The target was TonB from Pseudomonadota, a protein that energizes transport across the bacterial outer membrane. The site was a patch of strands and neighbouring loops, with several basic side chains among aromatic and aliphatic ones.

Target sequence: MRLSKISVFFIMGVMTGCASVPLNVYYDHEVTAPATPFNRVKPDYPPSAARNNISGFIVADLVIAENGTVEAINIIESVPSGVFDKNGENAIKKWQYKPARLNGEPVKQYTKVRLDWNI

The binder was a nanobody (VHH) that began as: ELQLVESGGGLVQAGGSLTVSCAASGFISDDYAFGWSRQAPGKERELVAMISSGGYTVYADTVEGRFTISRDNAKNTLYLQMNSLKPEDTAMYYCVARDESSTINVNKPDEYWGQGTQVTVSG

In silico complex, binder last:
């Protein structure tokens, strides 16, 4: 299996294999400076939801890349199911963060967000 | 709703110092970052300094070492101490708040802006 650029760095010398290689994506408590939002464009309200006075939310796990862009979006909760997902993803993919840093070096970070649409 | 009111702007000689203040009132979340942006005539707004909700500070390269941002949480007041002022620092200075919460209300603004205070540096 091909590993991403993350695999081997986490521990070790180049000459010999590592037993296992954690992803080089960190949780906020594992970094010296967490990723912070810099520009978060707002998602649109889906027109049919707005016309029908439907409120709701999504919860998503994100990976914030070393350059502050959103590298991955995983929606883990969507209420009502399927209603806000696309509009949420379309906005989140444009978000920009100041990246997380571990001992001065930019690193990838997991973060969790919730987006609420209220009418 | 969060309101931001700047004060302390004025005319100052090059090489001088000035402190601008921003009073915050209304609903103030622990998740807000607070900072200063400026706009010179004919130019785009630019970030000058920011304190994140976690207390981390960031400065524009053009002001680092000369300007200091601070806040007094008891007074809900943000300060920008500007030293070694140059004519290029002449601008309208805006207080800005950004919501850094991981829960985003999509119907409400993520940023709140004051009306600005003019700083003019004569040379």
């Amino acid at each position: 299996m091909r590993l991403s650029k993350i695999s081997v760095f986490f521990i070790m010398g180049v000459m010999t294999g590592c037993a296992s290689v954690p992803l080089n994506v960190y949780y906020d408590h594992e970094v010296t400076a967490p990723a912070t939002p810099f520009n978060r464009v707002k998602p649109d309200y889906p027109p049919s939801a707005a016309r029908n006075n439907i409120s709701g939310f999504i919860v998503a796990d994100l990976v914030i890349a070393e350059n502050g862009t959103v590298e991955a979006i995983n929606i883990i909760e969507s209420v009502p199911s399927g209603v806000f997902d696309k509009n949420g993803e379309n906005a989140i993919k444009k978000w920009q963060y100041k990246p997380a840093r571990l001992n001065g070096e930019p690193v990838k970070q997991y973060t969790k967000v919730r987006l609420d649409w209220n009418i | 709703e969060l309101q931001l009111v700047e004060s302390g702007g004025g005319l100052v000689q090059a090489g001088g110092s000035l402190t601008v203040s921003c009073a915050a009132s209304g609903f103030i979340s622990d998740d807000y970052a607070f900072g200063w942006s400026r706009q010179a005539p004919g130019k785009e707004r630019e970030l000058v300094a920011m304190i994140s909700s976690g207390g981390y500070t960031v400065y524009a390269d053009t002001v680092e070492g000369r300007f200091t941002i601070s806040r007094d949480n008891a007074k809900n007041t943000l300060y920008l101490q500007m030293n070694s002022l140059k004519p290029e620092d002449t601008a309208m200075y805006y207080c800005v708040a950004r919501d850094e919460s991981s829960t985003i209300n999509v119907n409400k603004p993520d940023e709140y802006w004051g009306q600005g205070t003019q700083v003019t540096v004569s040379g």

Numbering runs sequentially along each chain and follows no antibody scheme. Nothing was measured in the lab: all structures and binding outcomes were computed.

In the starting model, binder residues 102 to 106 in CDR3 paired backbone to backbone with the target strand carrying R114 and D116. Other CDR3 residues met target R40 and K42, while CDR2 lay near target A33 and K98. Each trial began from the current lead, the best design up to that point.

## Trial 1: I104→V

This substitution shortened binder I104, which rested against target R40, W95 and V113 and formed backbone hydrogen bonds with R114 and D116. Introduced into this binder, I104→V was a predicted improvement for binding, and it was carried forward.

V104 kept the backbone pairing, while its side chain met target R40, K42 and L115. Binder D110 also settled against target R40. Valine may have fitted comfortably between the aliphatic stems of the basic residues, though the contacts did not establish a general advantage over isoleucine.

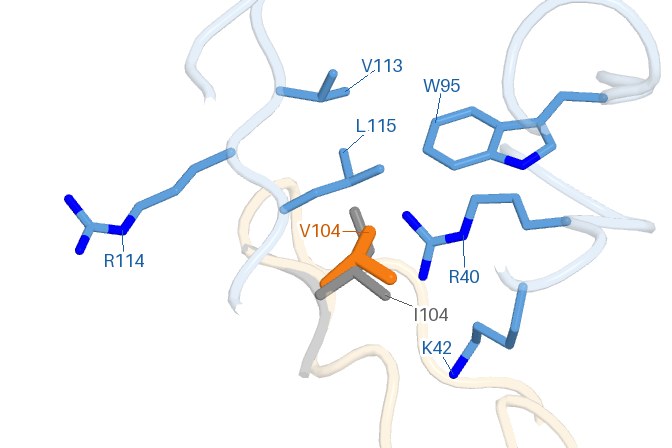
Binder I104→V, with the old side chain in gray, the new one in orange, and target R40, K42, W95, V113, R114 and L115 in blue. Here and below, any dashes link polar atoms that lie close in one sampled model; the text goes by what most predictions agree on, which may be fewer bonds.

## Trial 2: V58→D

Binder V58, in CDR2, only grazed target K98. With V58→D applied, binding was predicted to be enhanced, and the variant became the current lead.

D58 lay against target K98 and formed a salt bridge with it. The gain probably came from giving the lysine a partner of opposite charge.

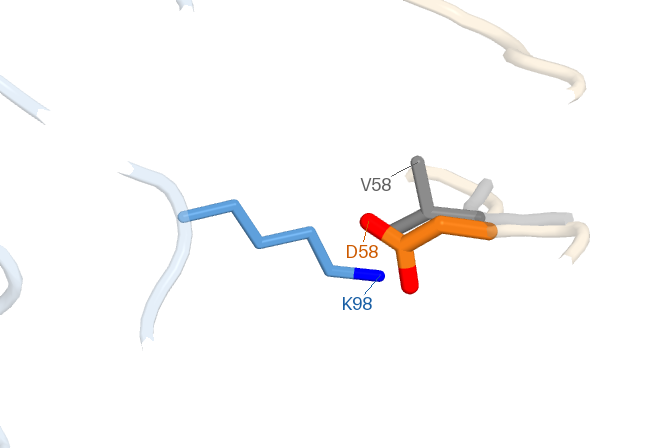
Binder V58→D beside target K98.

## Trial 3: D58→F, E100→T, S101→Y, S102→Y

Binder D58 held the salt bridge to target K98, and E100 touched target T36 and P37. Binder S101 and S102 made backbone hydrogen bonds to target R40 and R114, respectively. The computed read on these four substitutions was a probable large loss in affinity, and they were dropped.

The variant could not be placed reliably on the target. Losing the salt bridge and crowding CDR3 with tyrosines were both plausible causes, but neither was isolated.

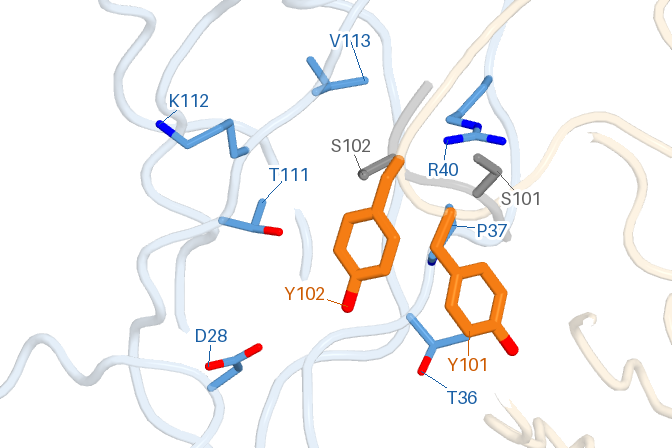
Binder S101→Y and S102→Y with target residues including T36, P37, R40, K112 and V113.

## Trial 4: S102→P

Binder S102 met the target through a backbone hydrogen bond with R114. Following S102→P, the target was expected to be bound about as well as by the current lead, which stayed in place.

P102 kept that bond. Proline has no amide hydrogen to donate, so the position presumably worked through its carbonyl and had little need for the serine hydroxyl.

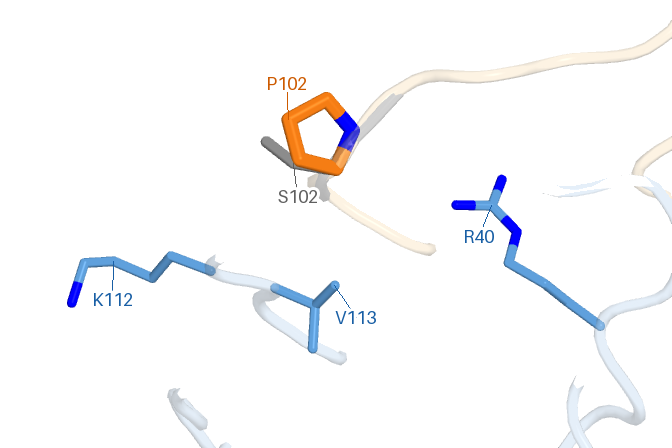
Binder S102→P near target R40, K112 and V113.

## Trial 5: V104→T

In the current lead, binder V104 sat among target R40, K42, W95 and L115. Threonine kept its shape but exchanged a methyl for a hydroxyl. What happened to predicted binding with V104→T was that it fell sharply, so valine stayed.

T104 retained the backbone pairing and still touched target W95 and L115. It hydrogen-bonded to target K42 but no longer nestled against R40 or K42. The new bond probably failed to repay the cost of taking a hydroxyl out of water and into a largely nonpolar pocket.

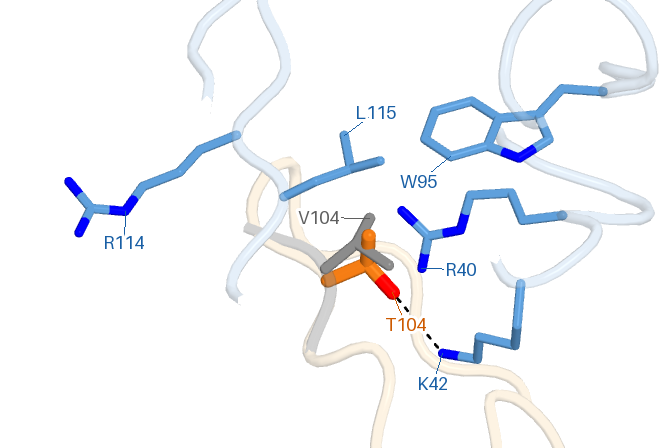
Binder V104→T among target R40, K42, W95, R114 and L115.

## Trial 6: D58→F, E100→M, S102→P, N107→G

Binder D58 paired with target K98, and E100 lay on target T36 and P37. Binder S102 and N107 bonded to the backbone of target R114 and N118, respectively. Introduced together, these substitutions were a large setback for modelled binding and were not kept.

F58 touched target F38 and K98 without a salt bridge, and G107 had no lasting contact. M100 and P102 preserved the earlier contacts. Since S102→P alone had been neutral, the polar interactions lost at 58 and 107 were the likelier causes, though their shares could not be separated.

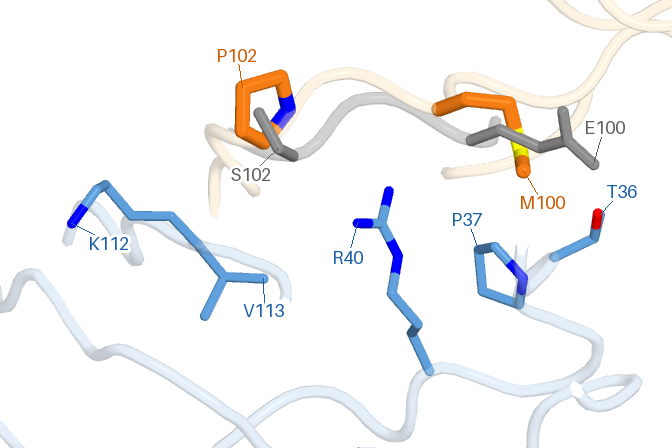
Binder E100→M and S102→P with target T36, P37, R40, K112 and V113.

## Trial 7: V104→Q

A longer, polar side chain replaced binder V104 in the pocket of target R40, K42, W95 and L115. With V104→Q applied, computed binding was greatly reduced, and the current lead was retained.

Q104 kept the backbone pairing, but its side chain leaned only on target K42. As with threonine, a polar group seemed a poor replacement for nonpolar contact here.

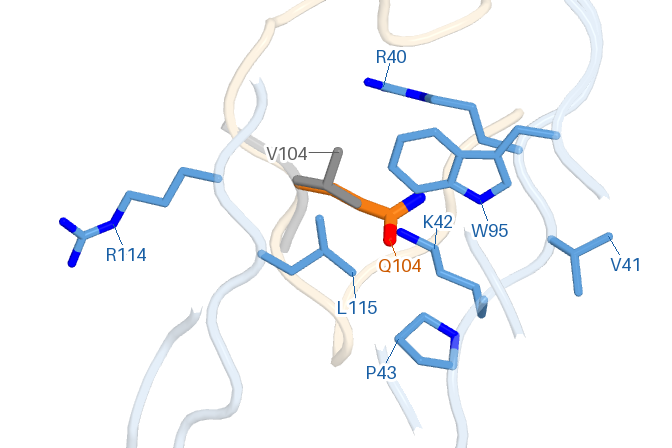
Binder V104→Q with target residues including R40, K42, W95 and L115.

## Trial 8: S102→N

Asparagine replaced binder S102, the backbone partner of target R114. The read from modelling S102→N was probably no real difference in affinity, so serine remained.

N102 kept the backbone bond and added a contact with target V113. That contact brought no evident benefit, again suggesting that the main chain mattered most at this position.

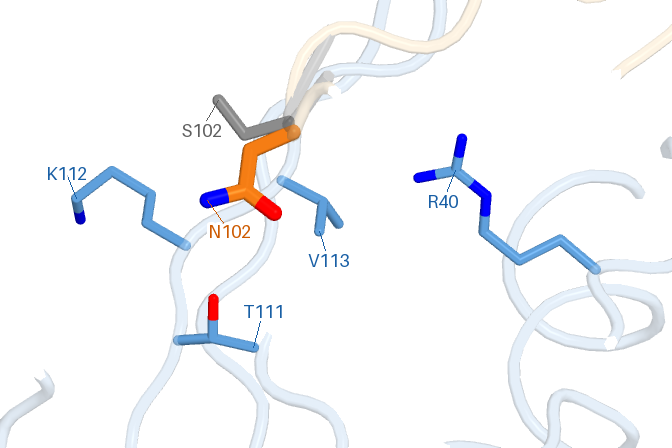
Binder S102→N near target R40, T111, K112 and V113.

## Trial 9: D99→L

Binder D99 made a backbone hydrogen bond to target R40. Following D99→L, the target was predicted to be bound worse than by the current lead, and the substitution was discarded.

L99 kept the bond, but binder V104 lost contact with target L115, and binder D110 no longer rested against target R40. Removing a negative charge near the arginine may have unsettled the way the loop sat.

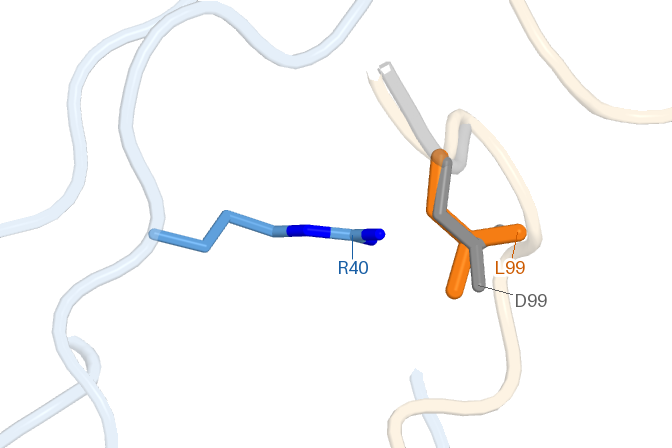
Binder D99→L beside target R40.

## Trial 10: V104→Y

This substitution put an aromatic ring where binder V104 touched target R40, K42, W95 and L115. What happened to modelled binding with V104→Y was that it went down, and valine was kept.

Y104 held those contacts and reached target P43, while binder N107 gained side-chain contact with target N118. However, target K42 lost its hydrogen bonds to the backbone of binder N105 and K108, along with its close packing against D110. The ring probably made room for itself at its neighbours' expense.

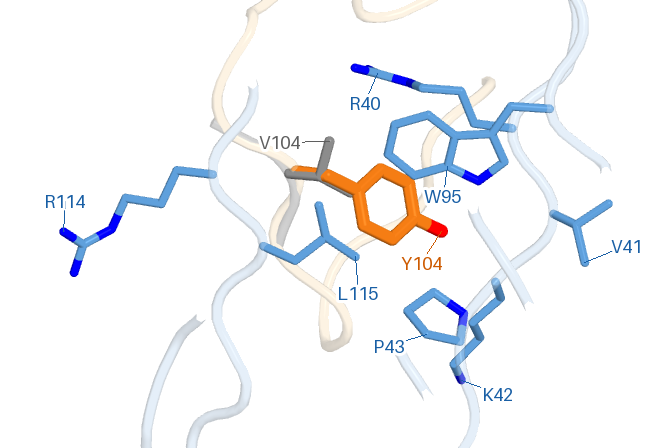
Binder V104→Y with target residues including R40, K42, P43, W95 and L115.

## Trial 11: S101→D

Binder S101 used its backbone to hydrogen-bond with target R40. Introduced into this binder, S101→D was a neutral change for predicted binding and was not adopted.

D101 made the same bond and no salt bridge. Extra negative charge apparently offered little without a direct partner, even at this basic site.

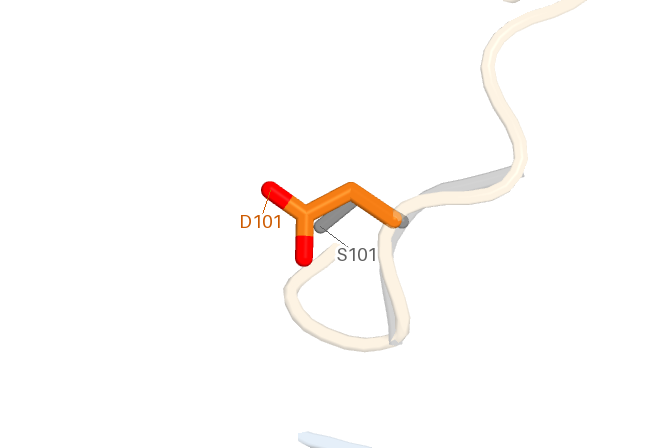
Close-up of binder S101→D, with no target residue near enough to be drawn.

## Trial 12: S52→W, D58→G, R98→P, V106→I

Binder S52 brushed target T36, and D58 paired with target K98. Binder R98 lay against target F38 and bonded to its backbone. Binder V106 touched target P43, D116 and W117 and paired with the D116 backbone. With all four substitutions applied, binding was expected to be much reduced, and the current lead stood.

No dependable bound arrangement emerged. The missing salt bridge, a proline at the base of CDR3 or the added bulk could each have contributed.

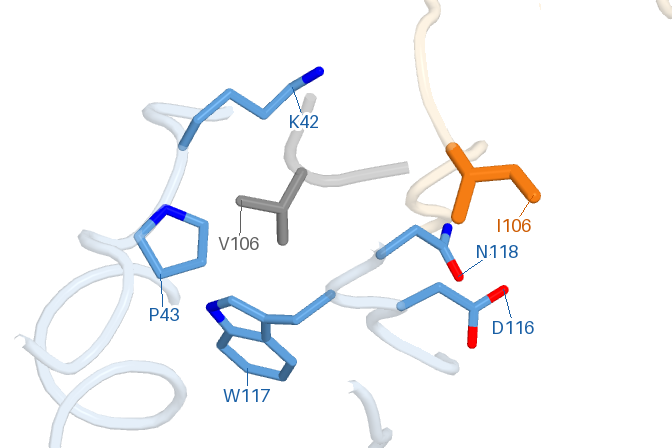
Binder V106→I, laid onto the earlier design's pose, with target K42, P43, D116, W117 and N118.

## Trial 13: S102→D, V106→T, N107→F, D110→I

Binder S102, V106 and N107 bonded to the backbone of target R114, D116 and N118, respectively, with V106 also covering target P43 and W117. Binder D110 formed salt bridges with target R40 and K42. The computed read on this set was a probable steep loss in affinity, and it was set aside.

The position of the variant on the target was too uncertain to assign contacts. A hydroxyl in the nonpolar spot at 106 and the lost charge at 110 were possible causes, neither tested alone.

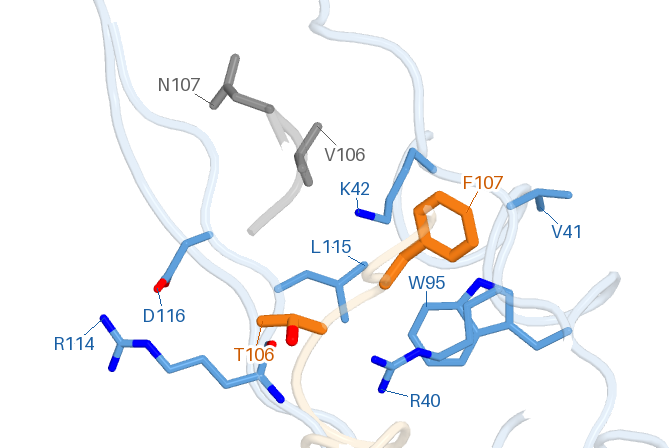
Binder N107→F and V106→T, laid onto the earlier design's pose, with target residues including R40, K42, W95 and D116.

## Trial 14: S52→T, R98→F, E100→V, E111→R

Binder S52 and E111 made only glancing contact with target T36 and F38, respectively. Binder R98 touched target F38 and bonded to its backbone, and E100 lay on target T36 and P37. Following these substitutions, the target was predicted to be bound better than by the current lead, and all four were carried forward.

Binder T52 now rested on target T36, F98 on F38, and V100 on P37, while R111 touched and hydrogen-bonded to target N39. Binder L47 and M50 closed in on target F38, with M50 also reaching T36. Binder D110 lost its salt bridges to target R40 and K42. Broader nonpolar coverage of target T36 to F38 may have outweighed that loss, but no single substitution could be credited.

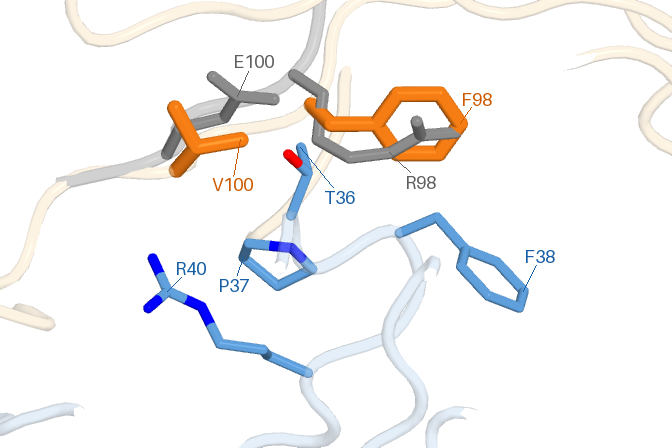
Binder E100→V and R98→F with target T36, P37, F38 and R40.

## Trial 15: V100→E, N105→L, N107→Q, R111→S

Binder V100 touched target P37, and the backbone of N105 bonded to target K42. Binder N107 bonded to the backbone of target N118, and R111 engaged target N39. What happened to predicted binding with these substitutions was that it dropped a long way, so none was kept.

L105 and Q107 preserved the hydrogen bonds, and L105 added contact with target D116. E100 only skimmed the target, and S111 had no stable partner. In CDR2, Y56 lost its hold on target T32, and D58 its salt bridge to target K98. Weaker contacts at 100 and 111 may have loosened this whole side of the interface, although the trial did not isolate them.

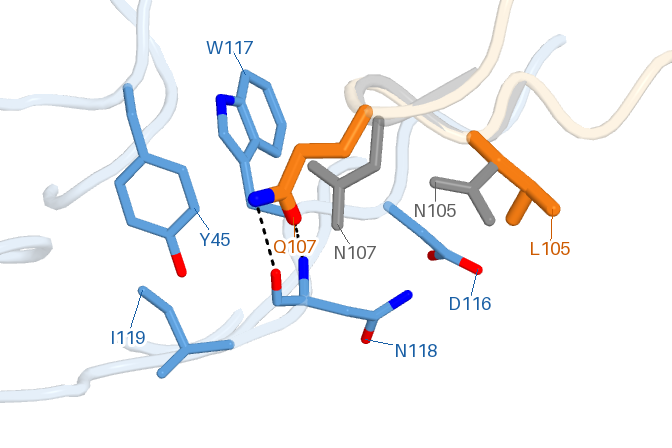
Binder N105→L and N107→Q with target Y45, D116, W117, N118 and I119.

## Trial 16: V104→I

This substitution restored the starting residue where binder V104 touched target R40, K42 and L115. Introduced into the current lead, V104→I was a neutral change for computed binding, and valine remained.

I104 kept the backbone pairing and touched target R40, V113 and L115. Both aliphatic residues seemed to suit the pocket, so the advantage of valine in trial 1 may have depended on the surrounding sequence.

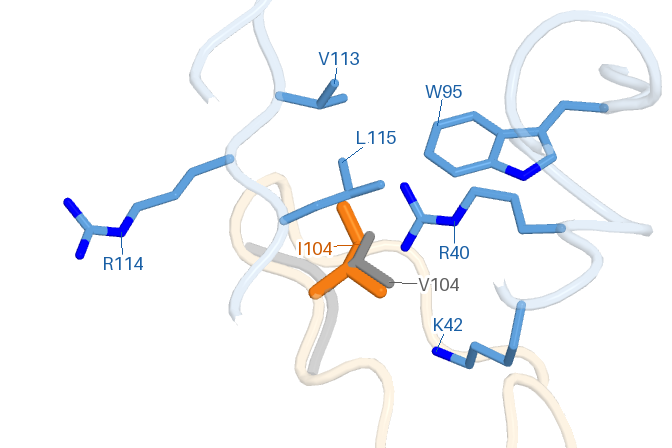
Binder V104→I among target R40, K42, W95, V113, R114 and L115.

## The final design and the target's preferences

The best design came from trial 14 and was predicted to bind far better than the start, with a confidently modelled interface. It carried S52→T, V58→D, R98→F, E100→V, I104→V and E111→R.

Final sequence: ELQLVESGGGLVQAGGSLTVSCAASGFISDDYAFGWSRQAPGKERELVAMITSGGYTDYADTVEGRFTISRDNAKNTLYLQMNSLKPEDTAMYYCVAFDVSSTVNVNKPDRYWGQGTQVTVSG

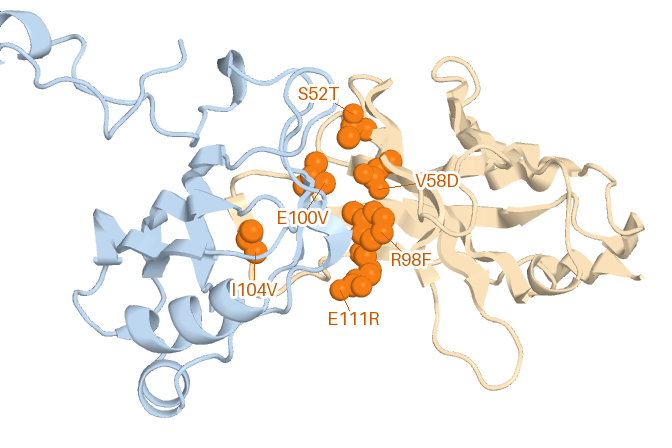
The whole final complex, with the target in pale blue, the binder in pale orange, and side chains that differ from the start as orange spheres.

The predictions favored a CDR3 that paired its backbone with target R114 and D116 through binder positions 102, 104 and 106. Position 104 called for a branched aliphatic side chain, valine or isoleucine. Position 102 accepted serine, proline or asparagine, and 101 took serine or aspartate. Binder V106 covered target P43 and W117, and N107 bonded to target N118, though neither was varied alone.

Acidic residues were favored where they had a basic partner: binder D58 with target K98, and D99 with target R40, both salt bridges in the final model. As a group, threonine at 52, phenylalanine at 98, valine at 100 and arginine at 111 suited the target stretch from T36 to N39.

The predictions argued against polar or bulky side chains at binder position 104 and against leucine in place of D99. Every combination that removed D58 or replaced N107 also fared much worse, so keeping both was the safer choice.